Interviewer: Two neighbouring arginines sit side by side on a helix at the edge of this site, with histidines further along the same helix. The target is an alanyl-tRNA editing protein from a Euryarchaeota archaeon, a type of enzyme that clears wrongly attached amino acids from tRNA. The binder is a 90-residue miniprotein. Here are both chains.
Target: MPGDDAVHGIIDWDRRYAHMRYHTSQHLMSGVVWSIYGARTVGNQLYADRARVDFQPVSFTPADLKRIEDECNRAVAEALPVRITEEDRVKIENETGDRSLVDLIPKHIMRLRAVRAGDRDYCPCGGTHLKNTSEIGRVHITERRNKGKETDRIVYELATP
Starting binder: MKIEIIPYKDDNIDEIIDALKKDFGVPEKILEDIRGYMKAMNIDPDYVILIKSKKPPKFDIPIEYKQEIAENVTIYFTKYGVLIVPIKEN

Predicted starting complex, target first:
């Protein structure tokens, strides 16, 4: 039956760990972009060999891309702890403002899983993460693409740590 | 208790929502809540497994966190992925 198919697969830890590296680095990049440009993360896709992240409202110049890449690599070198906690919804709303999409969460949910990468990013997140930003490796932005409506896509890759 | 595990890997939130609607019979109101939660919580669809169950399941793997999204829909967080479990008791 369409839509009834079960997906069967063996968890490839190397592939899963690669996804964890991209998820944690996406938090750093989103935090950097939010802090510097005030642009929200409005979409992303994580792969084992690359990630793409959409930001709005923004139109990045080549100088902006270099700045983002440099700041992400600085955050990796800072070896920041990545902590997963359960937090009060109101605290997250107050601390993250427009960075997060908490208003899409059903109102009865008052405690949220959150991920904090040192002082670089803090948001609700249900993903799997590294324990330290030093595990990410070197960030290299490979592509920028305008998606219209002041939305820019960044594609990046990670070198082995 | 008897559970049926149907692992479902999908790179797109829309496809997961469609599966919950078509294969698990989740009502539209609850689907919108699941979609909003998944988006707000930055859940990567590549990590999502959909599980059919008539009763709250017991898992042999460690559960790091669980969240009841609706009366009969619970999301479980593990180091391997995110399990979405609608319970249909009859």
């Amino acid at each position: 039956m369409p839509g009834d198919d079960a997906v069967h697969g063996i968890i490839d830890w190397d592939r899963r760990y690669a996804h964890m590296r991209y998820h944690t680095s996406q938090h750093l990049m989103s935090g950097v972009v939010w802090s510097i440009y005030g642009a929200r993360t409005v979409g992303n896709q994580l792969y084992a060999d690359r990630a793409r992240v959409d930001f709005q409202p923004v139109s990045f110049t080549p100088a902006d891309l270099k700045r983002i890449e440099d700041e992400c690599n600085r955050a990796v070198a800072e070896a920041l702890p990545v902590r997963i906690t359960e937090e009060d919804r109101v605290k997250i709303e107050n601390e993250t403002g427009d960075r997060s999409l908490v208003d899409l969460i059903p109102k009865h949910i008052m405690r949220l899983r959150a991920v904090r990468a040192g002082d670089r990013d803090y948001c609700p997140c249900g993903g799997t993460h590294l324990k330290n930003t030093s595990e990410i490796g070197r960030v290299h932005i490979t592509e920028r693409r305008n998606k219209g409506k002041e939305t820019d896509r960044i594609v990046y890759e990670l070198a082995t740590p | 208790m008897k559970i049926e595990i149907i692992p479902y890997k999908d790179d797109n939130i829309d496809e997961i929502i469609d599966a919950l609607k078509k294969d698990f019979g989740v009502p539209e109101k609850i689907l919108e809540d699941i979609r909003g939660y998944m988006k707000a919580m930055n859940i990567d669809p590549d990590y999502v497994i959909l599980i059919k169950s008539k009763k709250p399941p017991k898992f042999d793997i460690p559960i790091e966190y669980k969240q009841e999204i609706a009366e009969n829909v619970t999301i479980y967080f593990t180091k391997y992925g995110v399990l979405i479990v609608p319970i249909k008791e009859n």
What does the binder do there, and how is it judged?

Designer: The arginines are the target's R15 and R16. Near them, the binder's D46 hydrogen-bonds to H19 and its Y47 packs on R16 and H19. Further along, the binder's M41, at the end of its second helix, sits among the target's I105, R113, P124 and C125, while its E64 forms a salt bridge with R113. Every structure here is computed, and a gain or loss in binding means that a structure prediction model scores the variant's interface higher or lower; nothing is measured.

Interviewer: Begin with K9I, in a binder loop. What is the lysine doing?

Designer: K9 sits close to the target's R15, positive beside positive. The variant is predicted to bind about as well as the starting design, which stays the current lead. I9 only grazes R15. Removing a like-charge clash might be expected to help, but the lysine is probably too loosely engaged for it to matter.

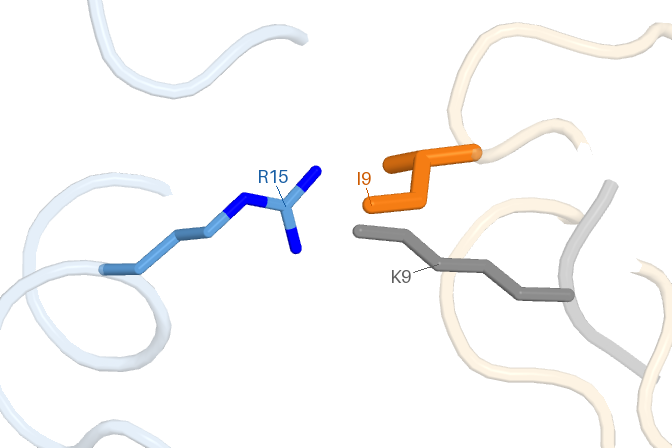
K9I beside the target's R15, with the old side chain gray, the new one orange and the target blue. Dashes in these pictures mark polar contacts in a single prediction; a bond that most other predictions lack is treated as absent in the text.

Interviewer: Next, three mutations together: D23S/A40Y/D44L.

Designer: D23 has no lasting contact with the target. A40, on the second helix, packs on L101 and I105, and D44, in the loop after it, lies loosely near H19, H23 and L46. A predicted loss follows, so none of the three is kept. Y40 now packs on I105, P124, C125 and G126, and its side chain hydrogen-bonds to the backbone of R113. L44 packs on H19, and its backbone bonds to R15. The pose shifts, and M41 loses its packing on I105 and R113. Perhaps leucine hurts by removing a negative charge from a basic patch, but the mutations arrive together and none can be singled out.

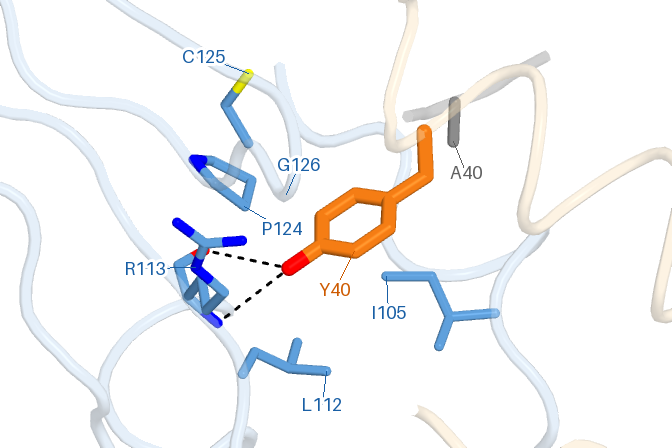
A40Y near the target's I105, R113, P124, C125 and G126.

Interviewer: Another trio, still on the starting design: Y8F/D33R/D46W. What do the old residues touch?

Designer: Y8 touches nothing on the target, D33 packs on P106 from the second helix, and D46 both hydrogen-bonds to H19 and packs against it. This variant is expected to be a weaker binder, and the current lead is unchanged. W46 packs on R15 and H19, while R33 keeps the contact with P106. The binder's N42 gives up its hydrogen bonds to H23, Q26 and N44, bonding instead to the backbone of P124 and packing on C125. Lost polar contacts are a plausible cause, though the variant cannot say which mutation matters.

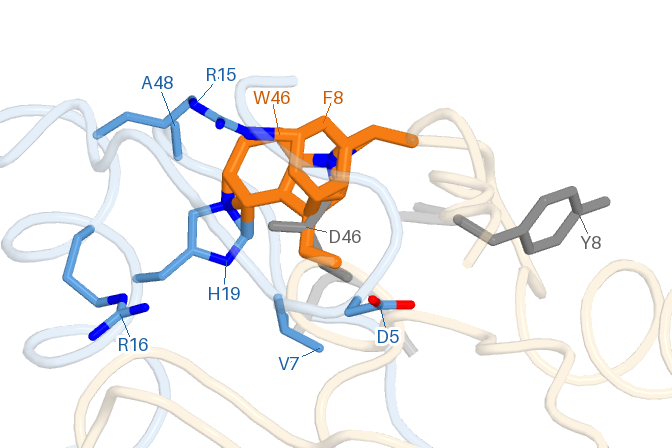
D46W and Y8F, with the target's R15, R16 and H19 among the residues drawn.

Interviewer: Now a single mutation in the middle of the interface, M41K.

Designer: M41 packs on I105, R113, P124 and C125, and its backbone pairs with that of G126. With lysine there, the model gives a predicted loss, and methionine stays. K41 keeps the backbone pairing, packs on C125 and G126, and reaches the backbone of R113 with a side-chain hydrogen bond. It no longer packs on I105 or P124. The pose also shifts, and D46 and Y47 lose their packing on H19. The likely reason is that a charged side chain suits this largely greasy pocket less well than methionine does.

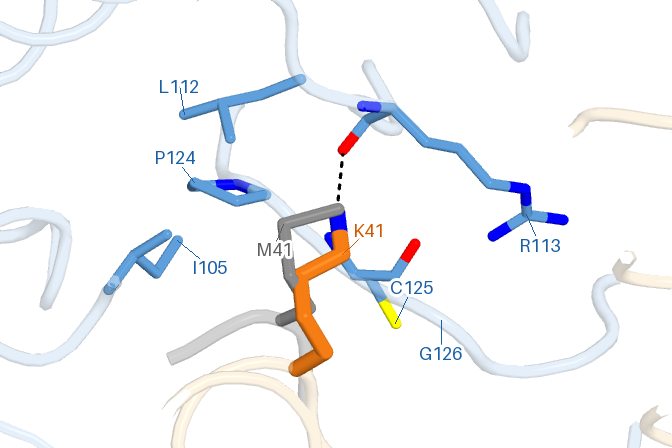
M41K among the target's I105, R113, P124, C125 and G126.

Interviewer: Back to the loop, with K9H. Does histidine behave differently from isoleucine?

Designer: The starting point is the same lysine, near R15 without a favourable contact. Predicted binding is essentially level, so K9 remains. H9 has no lasting contact of its own, and the neighbouring D11 loses its backbone hydrogen bond to Q45. Since the prediction hardly moves, that bond probably contributes little.

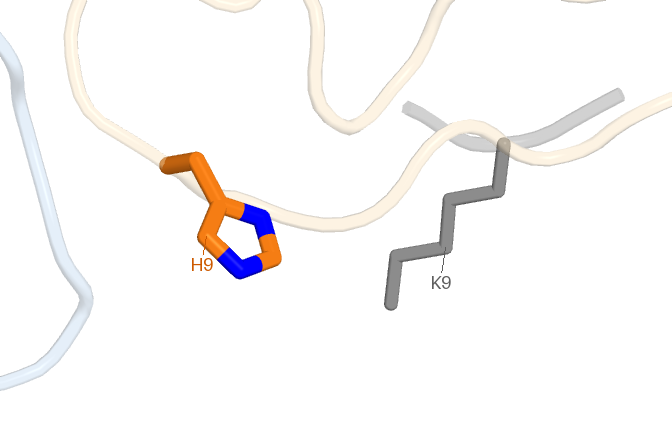
K9H, where no target residue is close enough to be drawn.

Interviewer: That makes D11E a natural question. What happens at D11 itself?

Designer: D11 meets the target through its backbone, which hydrogen-bonds to Q45. The variant comes out on a par with the current lead, and the mutation is not carried forward. E11 makes no lasting contact, so the bond to Q45 is gone again. Both acids carry the same charge, and neither side chain seems to be doing work at the interface.

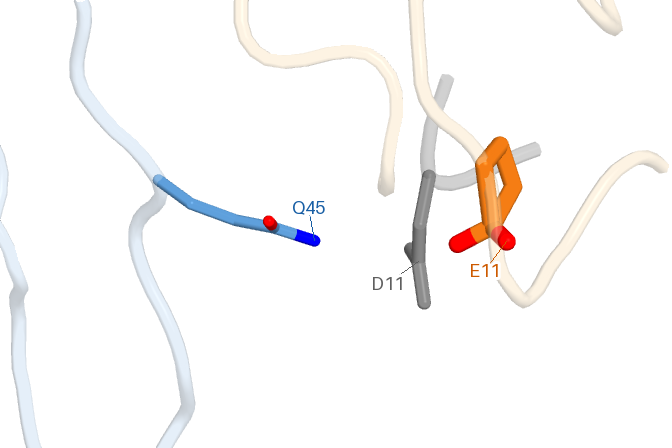
D11E, with the target's Q45.

Interviewer: Y8F appeared earlier in a group. What does it do alone?

Designer: Y8 is in the same loop and does not touch the target. No real change is predicted, and the tyrosine stays. F8 makes no contact either. Losing a hydroxyl that meets nothing on the target would be expected to cost little.

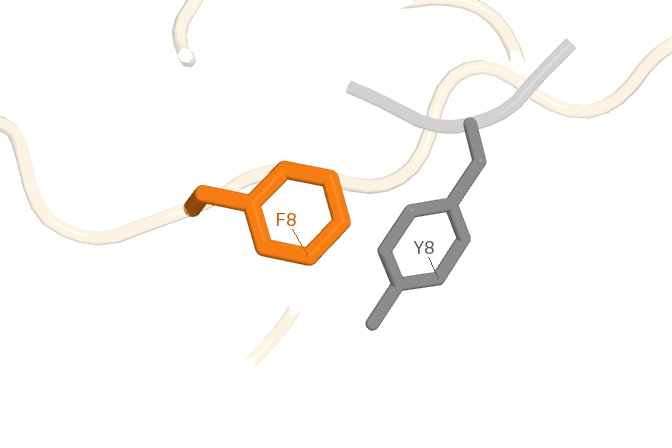
Y8F, where no target residue is close enough to be drawn.

Interviewer: One residue earlier, P7E puts a negative charge on the first strand, on the side of the arginines.

Designer: P7 has no contact to lose. Predicted affinity holds steady, so proline remains in the current lead. E7 doesn't settle on the target, although Y47 picks up a hydrogen bond to H19. A charge that finds no steady partner probably adds little, even in a basic neighbourhood.

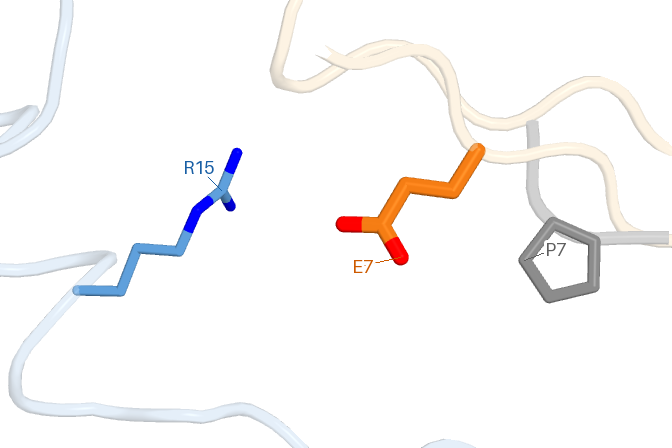
P7E, with the target's R15 nearby.

Interviewer: And Y8A, which cuts the tyrosine back to almost nothing?

Designer: Again, Y8 starts without a target contact. The model sees no meaningful difference, and the mutation is left out. A8 comes only loosely near R15. Together with Y8F, this suggests that neither the ring nor the hydroxyl matters much for binding.

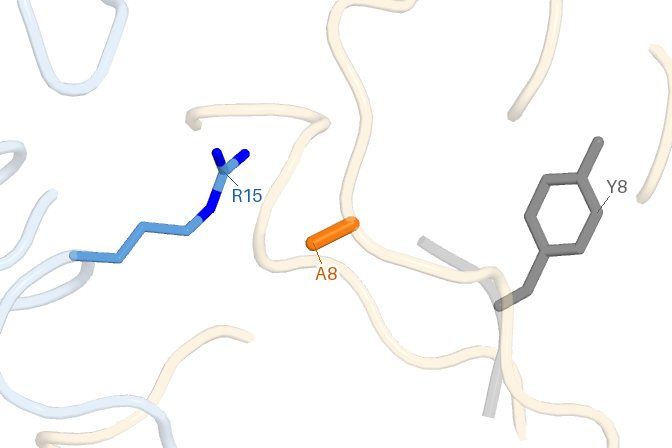
Y8A, with the target's R15.

Interviewer: The next variant combines I3K/D33Y/A40G, one mutation on the first strand and two on the second helix.

Designer: I3 touches nothing on the target, D33 packs on P106, and A40 packs on L101 and I105. This time there is a predicted gain, and all three mutations are carried into the current lead. K3 still has no target contact. Y33 packs on both P106 and H108, while G40 rests only lightly against L101, L104, I105 and P124. The broader aromatic face of tyrosine may explain part of the gain, but the variant does not separate the three.

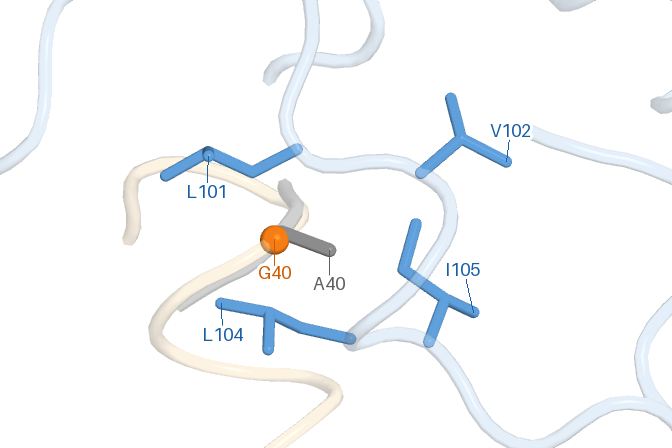
A40G near the target's L101, L104 and I105.

Interviewer: On that new lead, Q67T shortens a side chain on the third strand.

Designer: Q67 lies lightly against I109 and R111. The prediction stays flat, and glutamine is kept. T67 still brushes I109 but no longer reaches R111, perhaps because it is shorter. So slight a contact is probably worth little.

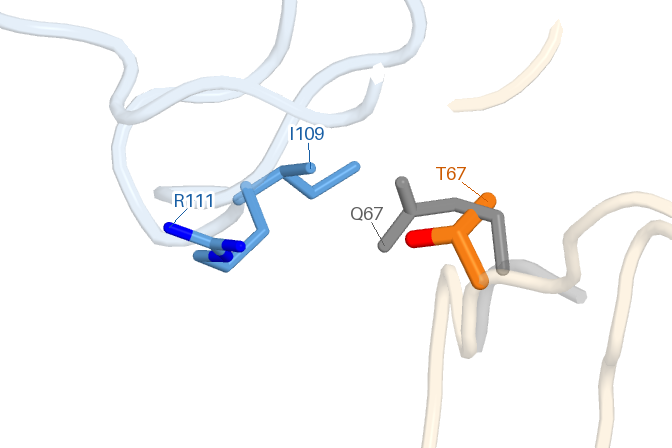
Q67T, with the target's I109 and R111.

Interviewer: I5R/Y65N/Y80A touches three separate regions. What is at stake?

Designer: I5 has no target contact. Y65, on the third strand, packs on E86 and R113, and its side chain hydrogen-bonds to E86 and to the backbone of R111. Y80, in a late loop, packs on I11 and bonds to R16 through its backbone. Overall the variant is predicted to match the current lead, which stands. R5 forms salt bridges with D98 and D103, though it also lies near the target's own R40, and K3 gains a salt bridge with D98. In exchange, N65 only skims R113, and A80 keeps I11 but loses R16. The pose shifts, and the new charge pairs may simply offset the lost contacts.

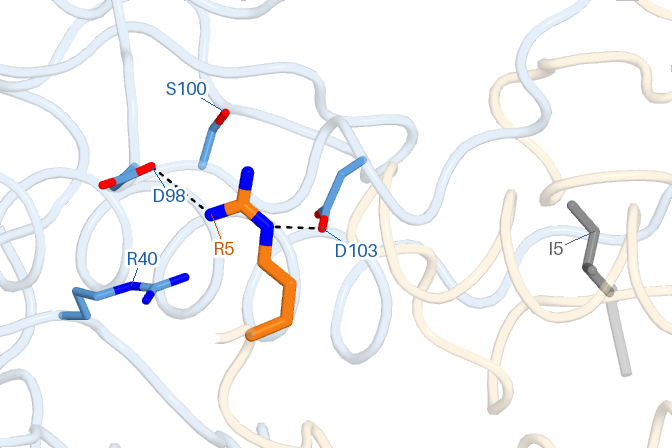
I5R with the target's R40, D98 and D103.

Interviewer: K39P places a proline inside the second helix.

Designer: K39 packs on L104 from within that helix. A large predicted loss results, and lysine stays. The model no longer settles on a trustworthy arrangement of the complex, so there are no new contacts to read. Proline tends to break helices, and this helix carries Y33, Y37 and M41 to the target, which probably accounts for the damage.

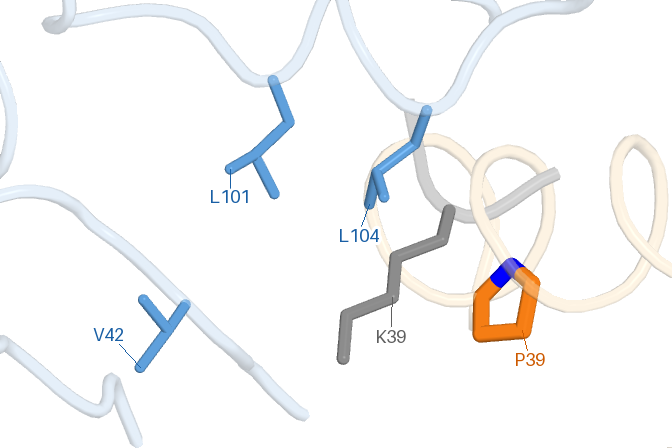
K39P, laid onto the earlier design's pose, with the target's L101 and L104.

Interviewer: Then K2E/K9G/F59M.

Designer: None of the three old residues has a lasting target contact in the current lead. The variant is predicted to do neither better nor worse, and nothing is carried forward. G9 gains a backbone hydrogen bond to Q45, E2 and M59 touch nothing, and the pose shifts. As before, a backbone bond to Q45 appears to carry little weight.

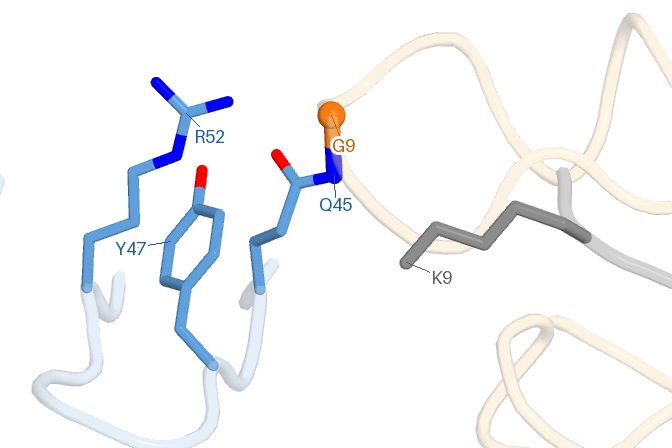
K9G, with the target's Q45 and Y47.

Interviewer: E4D/G40A/Y65I returns position 40 to alanine and takes the ring from position 65. What does the lead stand to lose?

Designer: E4 makes no target contact, and G40 rests lightly on L101, L104, I105 and P124. Y65 has its packing on E86 and R113 and its hydrogen bonds to E86 and the backbone of R111. It is expected to be a weaker binder, so glycine and tyrosine both stay. A40 packs on L101 and I105 once more. I65 still packs on E86 and R113 but has no polar group to replace the tyrosine's bonds, though Q67 now bonds to the backbone of R111. That missing polarity may contribute; still, Y65N lost the same bonds in a group that held level, so the cause stays open.

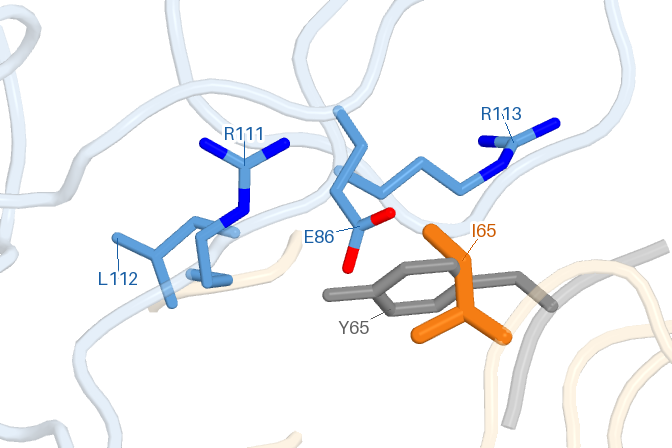
Y65I near the target's E86, R111 and R113.

Interviewer: Y80D, on its own, swaps an aromatic ring for a negative charge.

Designer: Y80 packs on I11, and its backbone hydrogen-bonds to R16. The model returns a predicted gain, and D80 joins the current lead. D80 itself lies only loosely near I11 and R16. Around it the pose shifts: D46 forms a salt bridge with R16, and the backbone of D44 bonds to R16. Y47 loses its packing on R16 and H19, and F77 its packing on R113. The likely reason is a better charge match with the arginines, which also fits Y80A, a change that brought no charge and, within its group, no gain.

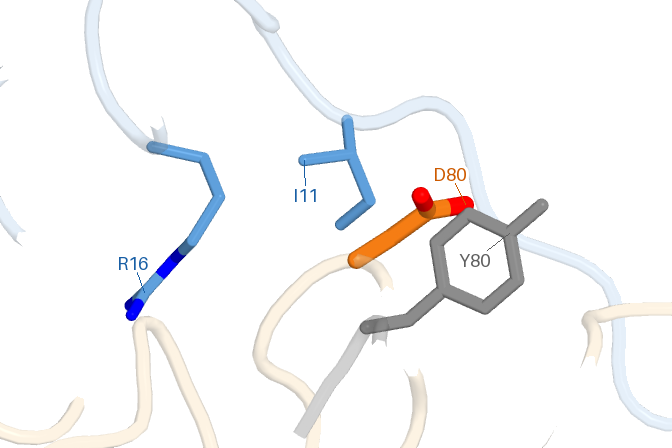
Y80D, with the target's I11 and R16.

Interviewer: K9N/D44Q/D46K now tests the acids in that loop.

Designer: K9 has no lasting contact. D44 has a salt bridge and a backbone hydrogen bond to R16, another hydrogen bond to H23, and packing on H23 and L46. D46 has salt bridges with both R15 and R16. A large predicted loss follows, and all three mutations are dropped. With no reliable pose, the new contacts can't be described. Replacing one acid with a neutral side chain and the other with a positive one, right beside two arginines, is the probable cause, although the mutations were not separated.

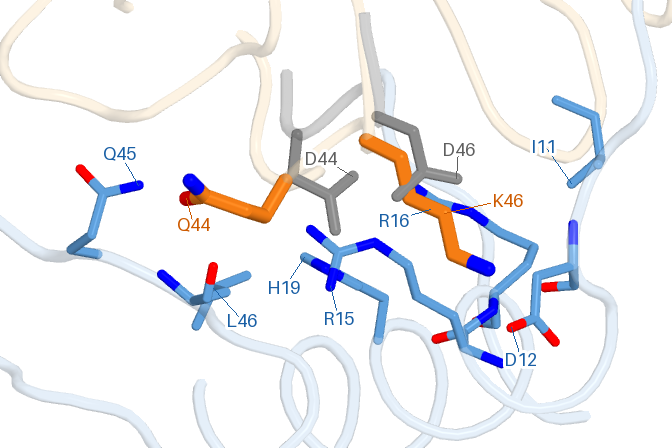
D44Q and D46K, laid onto the earlier design's pose, with the target's R15, R16, H19 and L46.

Interviewer: Which design is the overall best, then?

Designer: It is the starting design with I3K/D33Y/A40G and Y80D, a large predicted gain over the start. Whether it binds in reality is unknown.
Best design: MKKEIIPYKDDNIDEIIDALKKDFGVPEKILEYIRGYMKGMNIDPDYVILIKSKKPPKFDIPIEYKQEIAENVTIYFTKDGVLIVPIKEN

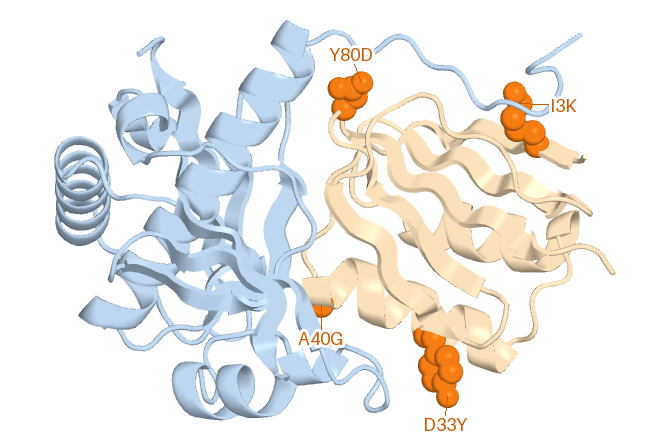
The whole complex, target pale blue and binder pale orange, with the side chains that differ from the start as orange spheres.

Interviewer: What does this target want from a binder?

Designer: The predictions favor acids facing R15 and R16. D44 and D46 hold that ground, and every variant that replaced either one fared worse, though always in company. D80 is the clearer case, because its gain came from a single mutation. At position 41 they favor a greasy, flexible methionine among I105, P124 and C125 over a charged lysine.

Position 33 seems to suit an aromatic side chain against P106 and H108, and position 40 a very small one, but both rest on grouped mutations. N42, with its hydrogen bonds to H23, Q26 and N44, and E64, with its salt bridge to R113, look worth keeping, although neither was mutated. Y65 is less certain, since its two replacements came in groups that fared differently.

The things to avoid are proline within the second helix, a positive charge at position 46, and effort spent on positions 7, 8 and 11, where single mutations hardly moved the prediction. Position 9 was just as indifferent to isoleucine and histidine.